# Substitutions in a minibinder against a MarR family regulator

The binder covers a mostly helical surface of a MarR family transcriptional regulator from Anaerofustis stercorihominis. Aromatic and aliphatic side chains lie there among many acidic ones, and a charged loop borders the site. The 94-residue minibinder meets this surface mainly through its first and third helices.

Target sequence: MKLPNYDNEHLIFGLFFMLSNKLQVLGDSFYEEITVKQWFVLVVIDTFKEEYPSLSDVAEMVGSSHQNVKQIVNKLTDKGYLQIVRDENDKRRSLIKMTDKCEKLQRDYKEKENEFMTNLFKGTKDEDLKNVVEVFLRLSDNIEEMKNE

Starting binder sequence: GRAEFERRLRQYQRDIRDVSRALWRLYRSDLPAAEKFRRYRRVVRMAERVMATADPAFPVVDQLVLALRWVKARTLALRARRQAEREARARAGR

Predicted complex (target, then binder):
């Protein structure tokens, strides 16, 4: 497909929102039990392993607000994928632990996740993807700098 | 073979956990910003070394986690550097 003669900055800016929405719709139907946003939070929590994270830890690592992450964690807890435990060393602090149900979900979808990524990037060239990553990192840096102004 | 692949995968997964642990412990530490900056840079390089050992057949989740840790470490390094610069300017103005 040939793109119209257009300002690529505005096109890319619009595509961020459109692709994010399309991926959420597609991904939500992919995991019958959880949404794509819930899945991503579970992925982040998994990386802490036996050093269970607090809500603040997850929010920082996800890159989302404390309130937004709290809502997602509460929903996952209600569904039985997460449980809240108290920190033995600081009883004012709550830690997030993955349940066996969650671990089973991740194992069951492993092959489908690999297939999803292959299909999503079908037809792309490695050189183009590298250029996209470089641009996205620059945009990420610019956004970080804008927060300090 | 399969046995070699599984050994490489287990090592890759261990290395990702080490990157994540290093980043998380550093983020939570009370170290001065200049020291945090230097250490975040080491985590970035650590993540890059692990990324170089990746295999397209490794699980997507593991590869995604590593990529996200690399980006986060890079962002936190940038944040720490700017904080260290602010602190240095404040000392110079005393």
């Amino acid at each position: 497909m040939k793109l119209p003669n257009y300002d690529n900055e505005h096109l890319i800016f619009g595509l961020f929102f459109m692709l994010s929405n399309k991926l959420q719709v597609l991904g939500d139907s992919f995991y019958e039990e959880i949404t794509v946003k819930q899945w991503f939070v579970l992925v982040v929590i998994d990386t802490f392993k036996e050093e269970y994270p607090s809500l603040s830890d997850v929010a920082e690592m996800v890159g989302s607000s404390h309130q937004n992450v709290k809502q997602i964690v509460n929903k996952l807890t209600d569904k039985g994928y997460l449980q809240i435990v108290r920190d033995e060393n600081d009883k004012r602090r709550s830690l997030i632990k993955m349940t066996d149900k969650c671990e089973k979900l991740q194992r069951d979808y492993k092959e489908k996740e690999n297939e999803f990524m292959t299909n999503l990037f079908k037809g792309t060239k490695d050189e183009d993807l590298k250029n996209v990553v470089e641009v996205f990192l620059r945009l990420s840096d610019n956004i970080e700098e804008m927060k300090n102004e | 073979g399969r046995a070699e692949f599984e050994r490489r995968l287990r090592q890759y997964q261990r290395d990702i956990r080490d990157v994540s642990r290093a980043l998380w412990r550093l983020y939570r530490s009370d170290l001065p910003a200049a020291e945090k900056f230097r250490r975040y840079r080491r985590v970035v390089r650590m993540a890059e070394r692990v990324m170089a050992t990746a295999d397209p057949a490794f699980p997507v989740v593991d590869q995604l986690v590593l990529a996200l840790r690399w980006v986060k470490a890079r962002t936190l390094a940038l944040r720490a550097r700017r904080q260290a610069e602010r602190e240095a300017r404040a000392r110079a103005g005393r």

All structures and changes in binding described here come from computational prediction, and none was measured in the lab. Each trial makes a substitution in the binder and is compared with the running best, which is initially the starting design.

## Trial 1: Lys72Arg

Q: What happens when Lys72, in the binder's third helix, becomes arginine?

A: The substitution is predicted to be neutral. Lysine forms a salt bridge with target Glu60, hydrogen-bonds to its backbone, and rests against it and Met61. Arginine keeps the salt bridge and the packing with Glu60 but gives up the rest, which seems to cost little. The running best is unchanged.

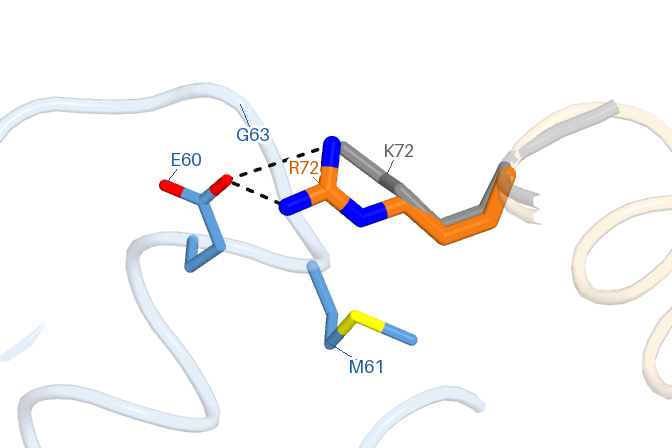
Lys72Arg beside target Glu60 and Met61, with the old side chain in gray, the new one in orange and target residues in blue. The close-ups each come from a single predicted structure, whose polar contacts are dashed; the text counts only contacts that most of the models share.

## Trial 2: Arg74Ser

Q: How does the design fare with serine in place of Arg74, also in the third helix?

A: Predicted affinity is far lower. Arginine makes a salt bridge with target Asp141, which a short, uncharged serine cannot reproduce. The variant cannot be placed reliably on the target, so its contacts are unknown, but the missing charge pair is a plausible cause. Arg74 stays.

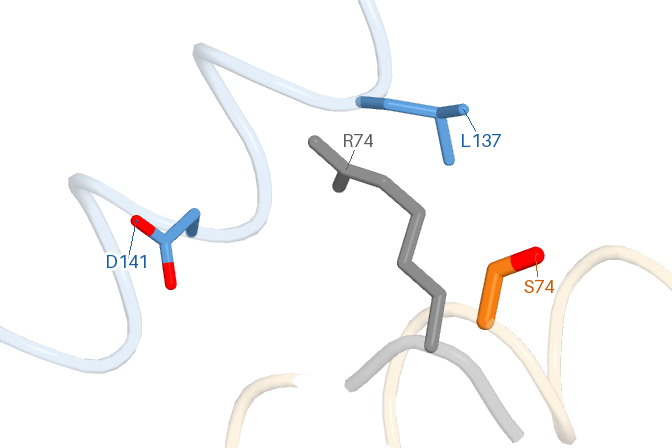
Arg74Ser with target Leu137 and Asp141.

## Trial 3: Arg74Thr

Q: What does threonine do at the same position?

A: It underperforms in silico. The salt bridge from position 74 to target Asp141 disappears, and threonine only grazes target Leu137. Binder Arg82 now pairs with Asp141, while binder Thr75 loses contact with target Glu144. Together, the serine and threonine results suggest that this position needs reach and positive charge. The substitution is dropped.

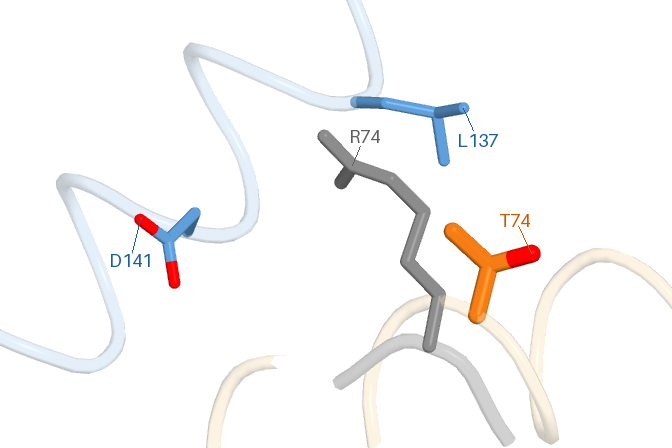
Arg74Thr with target Leu137 and Asp141.

## Trial 4: Tyr27Phe

Q: What follows from removing the hydroxyl of Tyr27, in the binder's first helix?

A: Predicted affinity is about the same. Tyrosine lies against target Glu60 and Met61, and phenylalanine keeps only the Glu60 contact. The hydroxyl makes no hydrogen bond to the target, which may be why it is dispensable. The running best retains tyrosine.

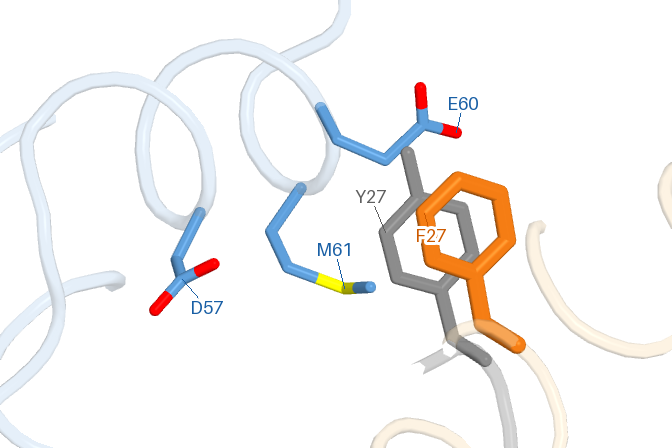
Tyr27Phe near target Asp57, Glu60 and Met61.

## Trial 5: Lys72Tyr

Q: How does an aromatic ring compare with lysine at position 72?

A: The two perform about equally in silico. Tyrosine just brushes target Glu60, losing lysine's salt bridge, backbone hydrogen bond and Met61 contact. Binder Trp24 and Arg25 also let go of target Glu51, while binder Arg28 is no longer close to the like charge of target Arg93. That relief might offset some losses, but the contacts do not fully explain the result. Lys72 remains, although its charge appears optional.

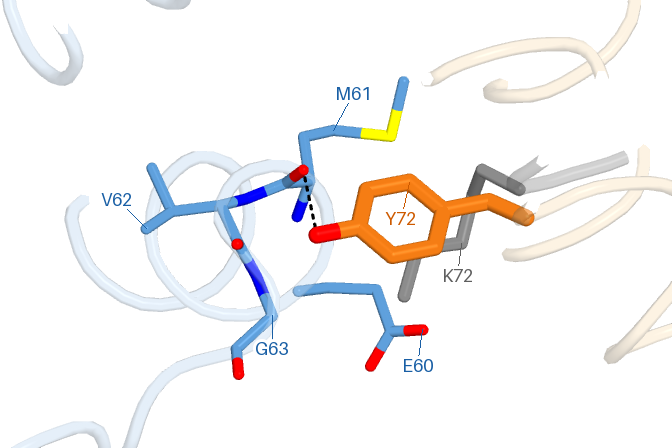
Lys72Tyr beside target Glu60, Met61, Val62 and Gly63.

## Trial 6: Leu64Lys

Q: What is the effect of putting lysine at Leu64, early in the third helix?

A: It is expected to make little difference. Leucine sits against target Trp39. Lysine instead lies along target Met117 and forms a salt bridge with Glu113, while binder Val60 loses its backbone hydrogen bond to target Asn114. A long carbon chain with a charged tip can serve both nonpolar and acidic neighbors, and the gains and losses seem to cancel. Leu64 is kept.

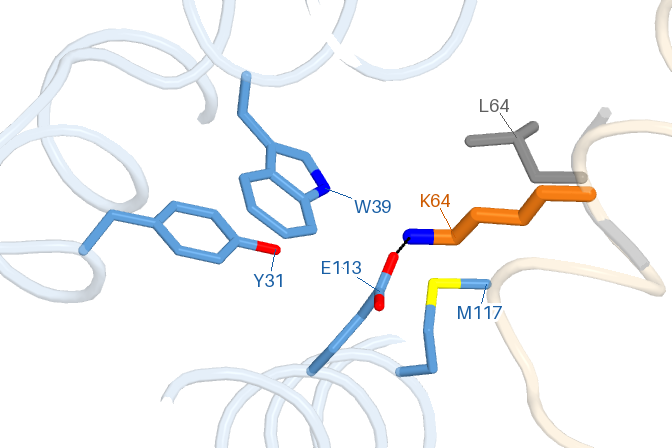
Leu64Lys among target Trp39, Glu113 and Met117.

## Trial 7: Arg79Ile

Q: Further along the third helix, what happens when Arg79 becomes isoleucine?

A: The substitution is predicted to be deleterious. Arginine forms salt bridges with target Glu60 and Glu144, though it also sits near the positive Lys147. Isoleucine makes only slight contact with Glu144, and binder Trp24 trades target Glu51 for Met61. The lost attraction probably outweighs any relief from repulsion, and Arg79 stays.

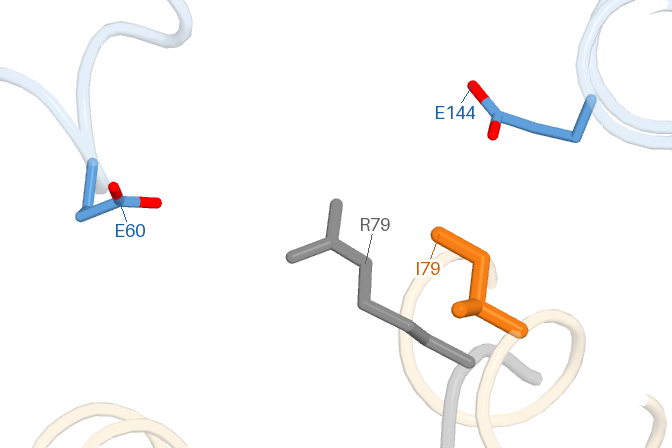
Arg79Ile with target Glu60 and Glu144.

## Trial 8: Val71Arg

Q: How does the binder respond to arginine in place of Val71, in the same helix?

A: Predicted affinity is lower. Valine has only a glancing contact with target Leu137, whereas arginine hydrogen-bonds to target Ser140. The contacts alone do not explain the decline, though a bulky charged group may be costly to accommodate near leucine. The running best keeps valine.

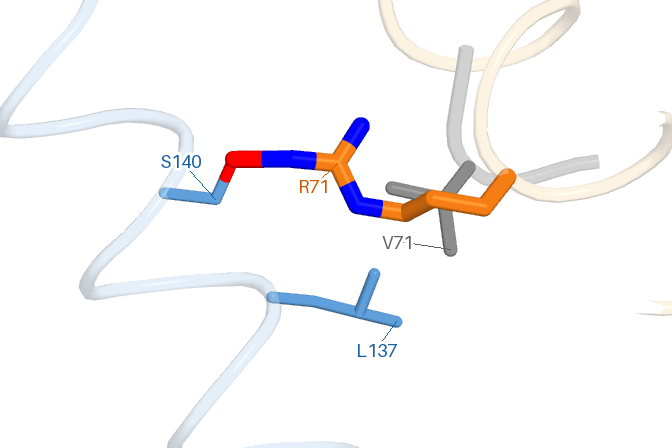
Val71Arg near target Leu137 and Ser140.

## Trial 9: Arg82Met

Q: What does methionine do in place of Arg82, toward the end of the third helix?

A: It outperforms the running best in silico by a wide margin. Arginine only skims target Glu145 and Asn148, whereas methionine settles against both and against Glu144. Even acidic side chains have methylene groups, and a flexible nonpolar residue can fit along them. That closer fit probably explains the gain, which comes despite binder Val60 losing its backbone hydrogen bond to target Asn114. Arg82Met is carried forward as the new running best.

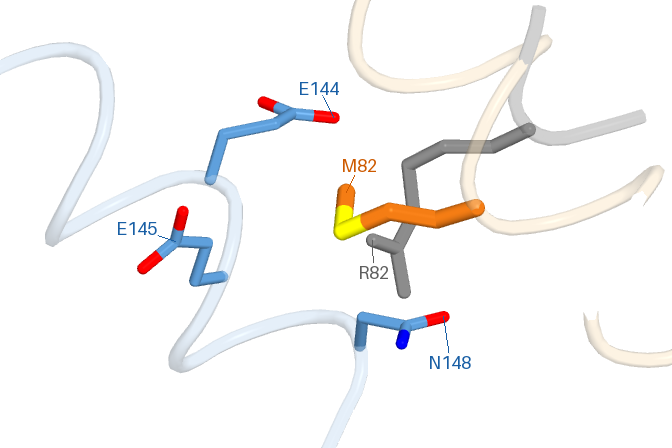
Arg82Met with target Glu144, Glu145 and Asn148.

## Trial 10: Arg86Leu

Q: With Met82 in place, what happens when Arg86, a helical turn further on, becomes leucine?

A: This is expected to hurt. In the running best, arginine hydrogen-bonds to target Asn148. Leucine is shorter, has no side-chain donor and finds no consistent contact with the target. It probably removes a useful interaction without supplying another, so Arg86 is retained.

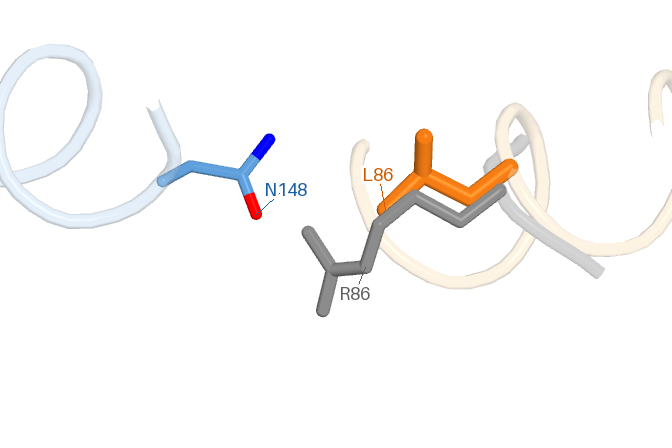
Arg86Leu with target Asn148.

## Trial 11: Arg79Phe

Q: How does phenylalanine fare at position 79?

A: It is predicted to be strongly deleterious. In the running best, Arg79 pairs with target Glu144 and remains near Lys147. With phenylalanine, no dependable binding arrangement emerges, so there are no new contacts to compare. Both nonpolar replacements tried here remove the positive charge, which suggests that the salt bridge matters. Arg79 stays.

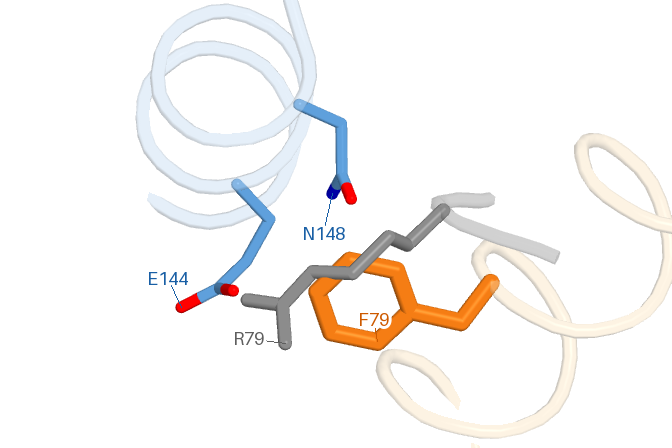
Arg79Phe near target Glu144 and Asn148.

## Trial 12: Leu78Ile

Q: What comes of exchanging Leu78, in the third helix, for its isomer isoleucine?

A: The variant underperforms in silico. Both side chains lie against target Asp141 and Glu144. Elsewhere, binder Arg81 gains a salt bridge with target Glu145, and binder Met82 loses contact with Glu144. Isoleucine branches closer to the backbone and suits helices less well, so it may disturb the local fit, though the contacts do not settle the cause. Leucine is kept.

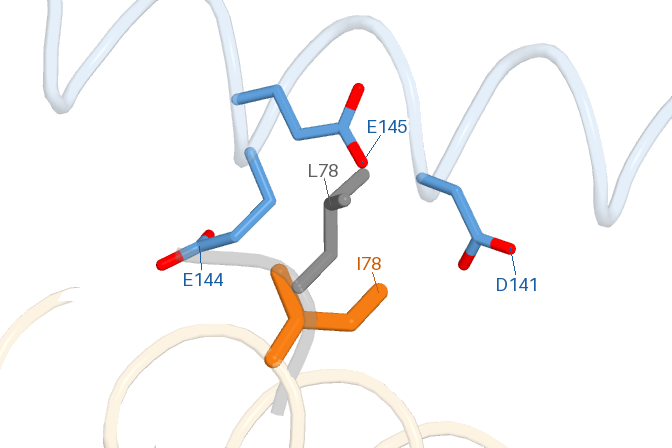
Leu78Ile beside target Asp141, Glu144 and Glu145.

## Trial 13: Leu78Arg

Q: And what does arginine do at position 78?

A: Predicted affinity is much lower. Arginine forms salt bridges with target Asp141 and Glu145 and still rests against Asp141, but it loses leucine's contact with Glu144. Binder Thr75 also parts from Glu144, while binder Val60 regains its backbone hydrogen bond to target Asn114. Taken with the isoleucine result, this suggests that leucine's particular shape matters more here than complementary charge. The running best is unchanged.

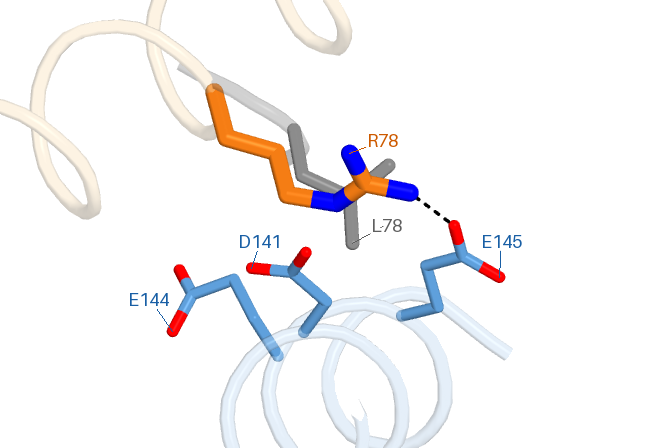
Leu78Arg beside target Asp141, Glu144 and Glu145.

## Trial 14: Arg17Ser

Q: Back in the first helix, what is the effect of shortening Arg17 to serine?

A: The change is predicted to be neutral. Arginine lies against Lys49 in the target's loop, and serine hardly reaches it. Packing between positively charged side chains may be worth little, which would explain why it is easily given up. Arg17 remains.

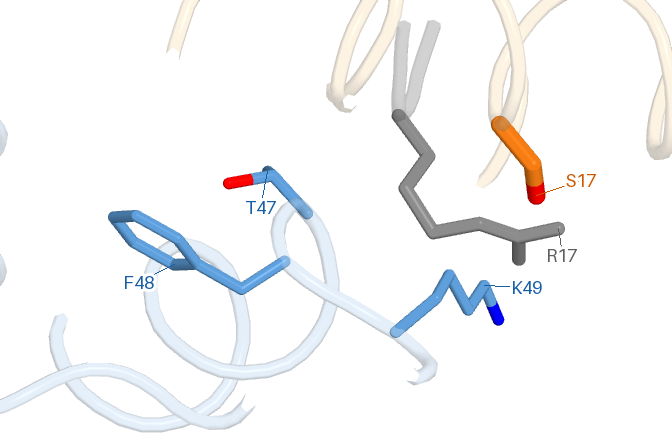
Arg17Ser near target Thr47, Phe48 and Lys49.

## Trial 15: Arg69Leu

Q: What happens when Arg69, in the third helix, becomes leucine?

A: The substitution is predicted to be beneficial. Arg69 hydrogen-bonds to target Thr47 in the starting design, but in the running best it only brushes target Val44 and Met61. Leucine nestles against Thr47, and a nonpolar side chain plausibly suits these surroundings better than an unpaired charge.

The first helix also changes its contacts. Binder Arg17 gains a salt bridge with target Glu50, and binder Ser20 hydrogen-bonds to the backbone of target Thr47 and Phe48. Meanwhile, binder Arg21 loses its salt bridge with target Glu51, and binder Met82 loses contact with target Glu144. The benefit may therefore come partly from this wider rearrangement. Arg69Leu joins the running best.

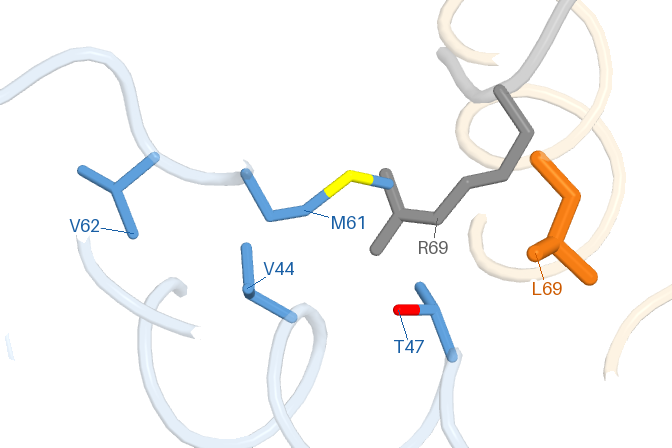
Arg69Leu among target Val44, Thr47, Met61 and Val62.

## The design with Arg69Leu+Arg82Met

The overall best design carries Arg69Leu+Arg82Met. It far outperforms the starting design in silico, and its interface is predicted with confidence.

Final binder sequence: GRAEFERRLRQYQRDIRDVSRALWRLYRSDLPAAEKFRRYRRVVRMAERVMATADPAFPVVDQLVLALLWVKARTLALRARMQAEREARARAGR

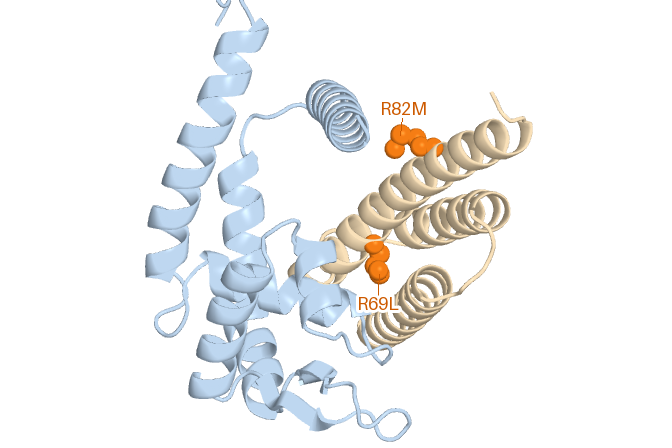
The whole final complex, with the target in pale blue, the binder in pale orange and the side chains that differ from the start as orange spheres.

## What this target wants from a binder

The predictions favor a third helix that combines close nonpolar packing with well-placed arginines. The strongest evidence lies along the target helix bearing Asp141, Glu144, Glu145 and Asn148. There they favor binder Arg74 and Arg79 for salt bridges to Asp141 and Glu144, Arg86 for a hydrogen bond to Asn148, and Leu78 and Met82 for fit.

Nearer the start of the third helix, the predictions favor leucine at binder position 69, against target Thr47. Binder Val60, Leu64, Val65 and Leu68 cover the surface around target Trp39, Phe40, Val43, Thr47 and Met117, while binder Trp24, Arg25 and Arg28 engage the region around target Glu51. Apart from Leu64, these residues are untested. Binder positions 17, 27, 64 and 72 tolerate the replacements tried.

The predictions disfavor small polar residues at binder position 74, nonpolar ones at 79 and 86, isoleucine or arginine at 78, and arginine at 71. Although this surface is acidic, a new salt bridge or hydrogen bond does not guarantee higher predicted affinity. Both predicted gains come from replacing an arginine that makes little contact with a nonpolar side chain that fits against the target.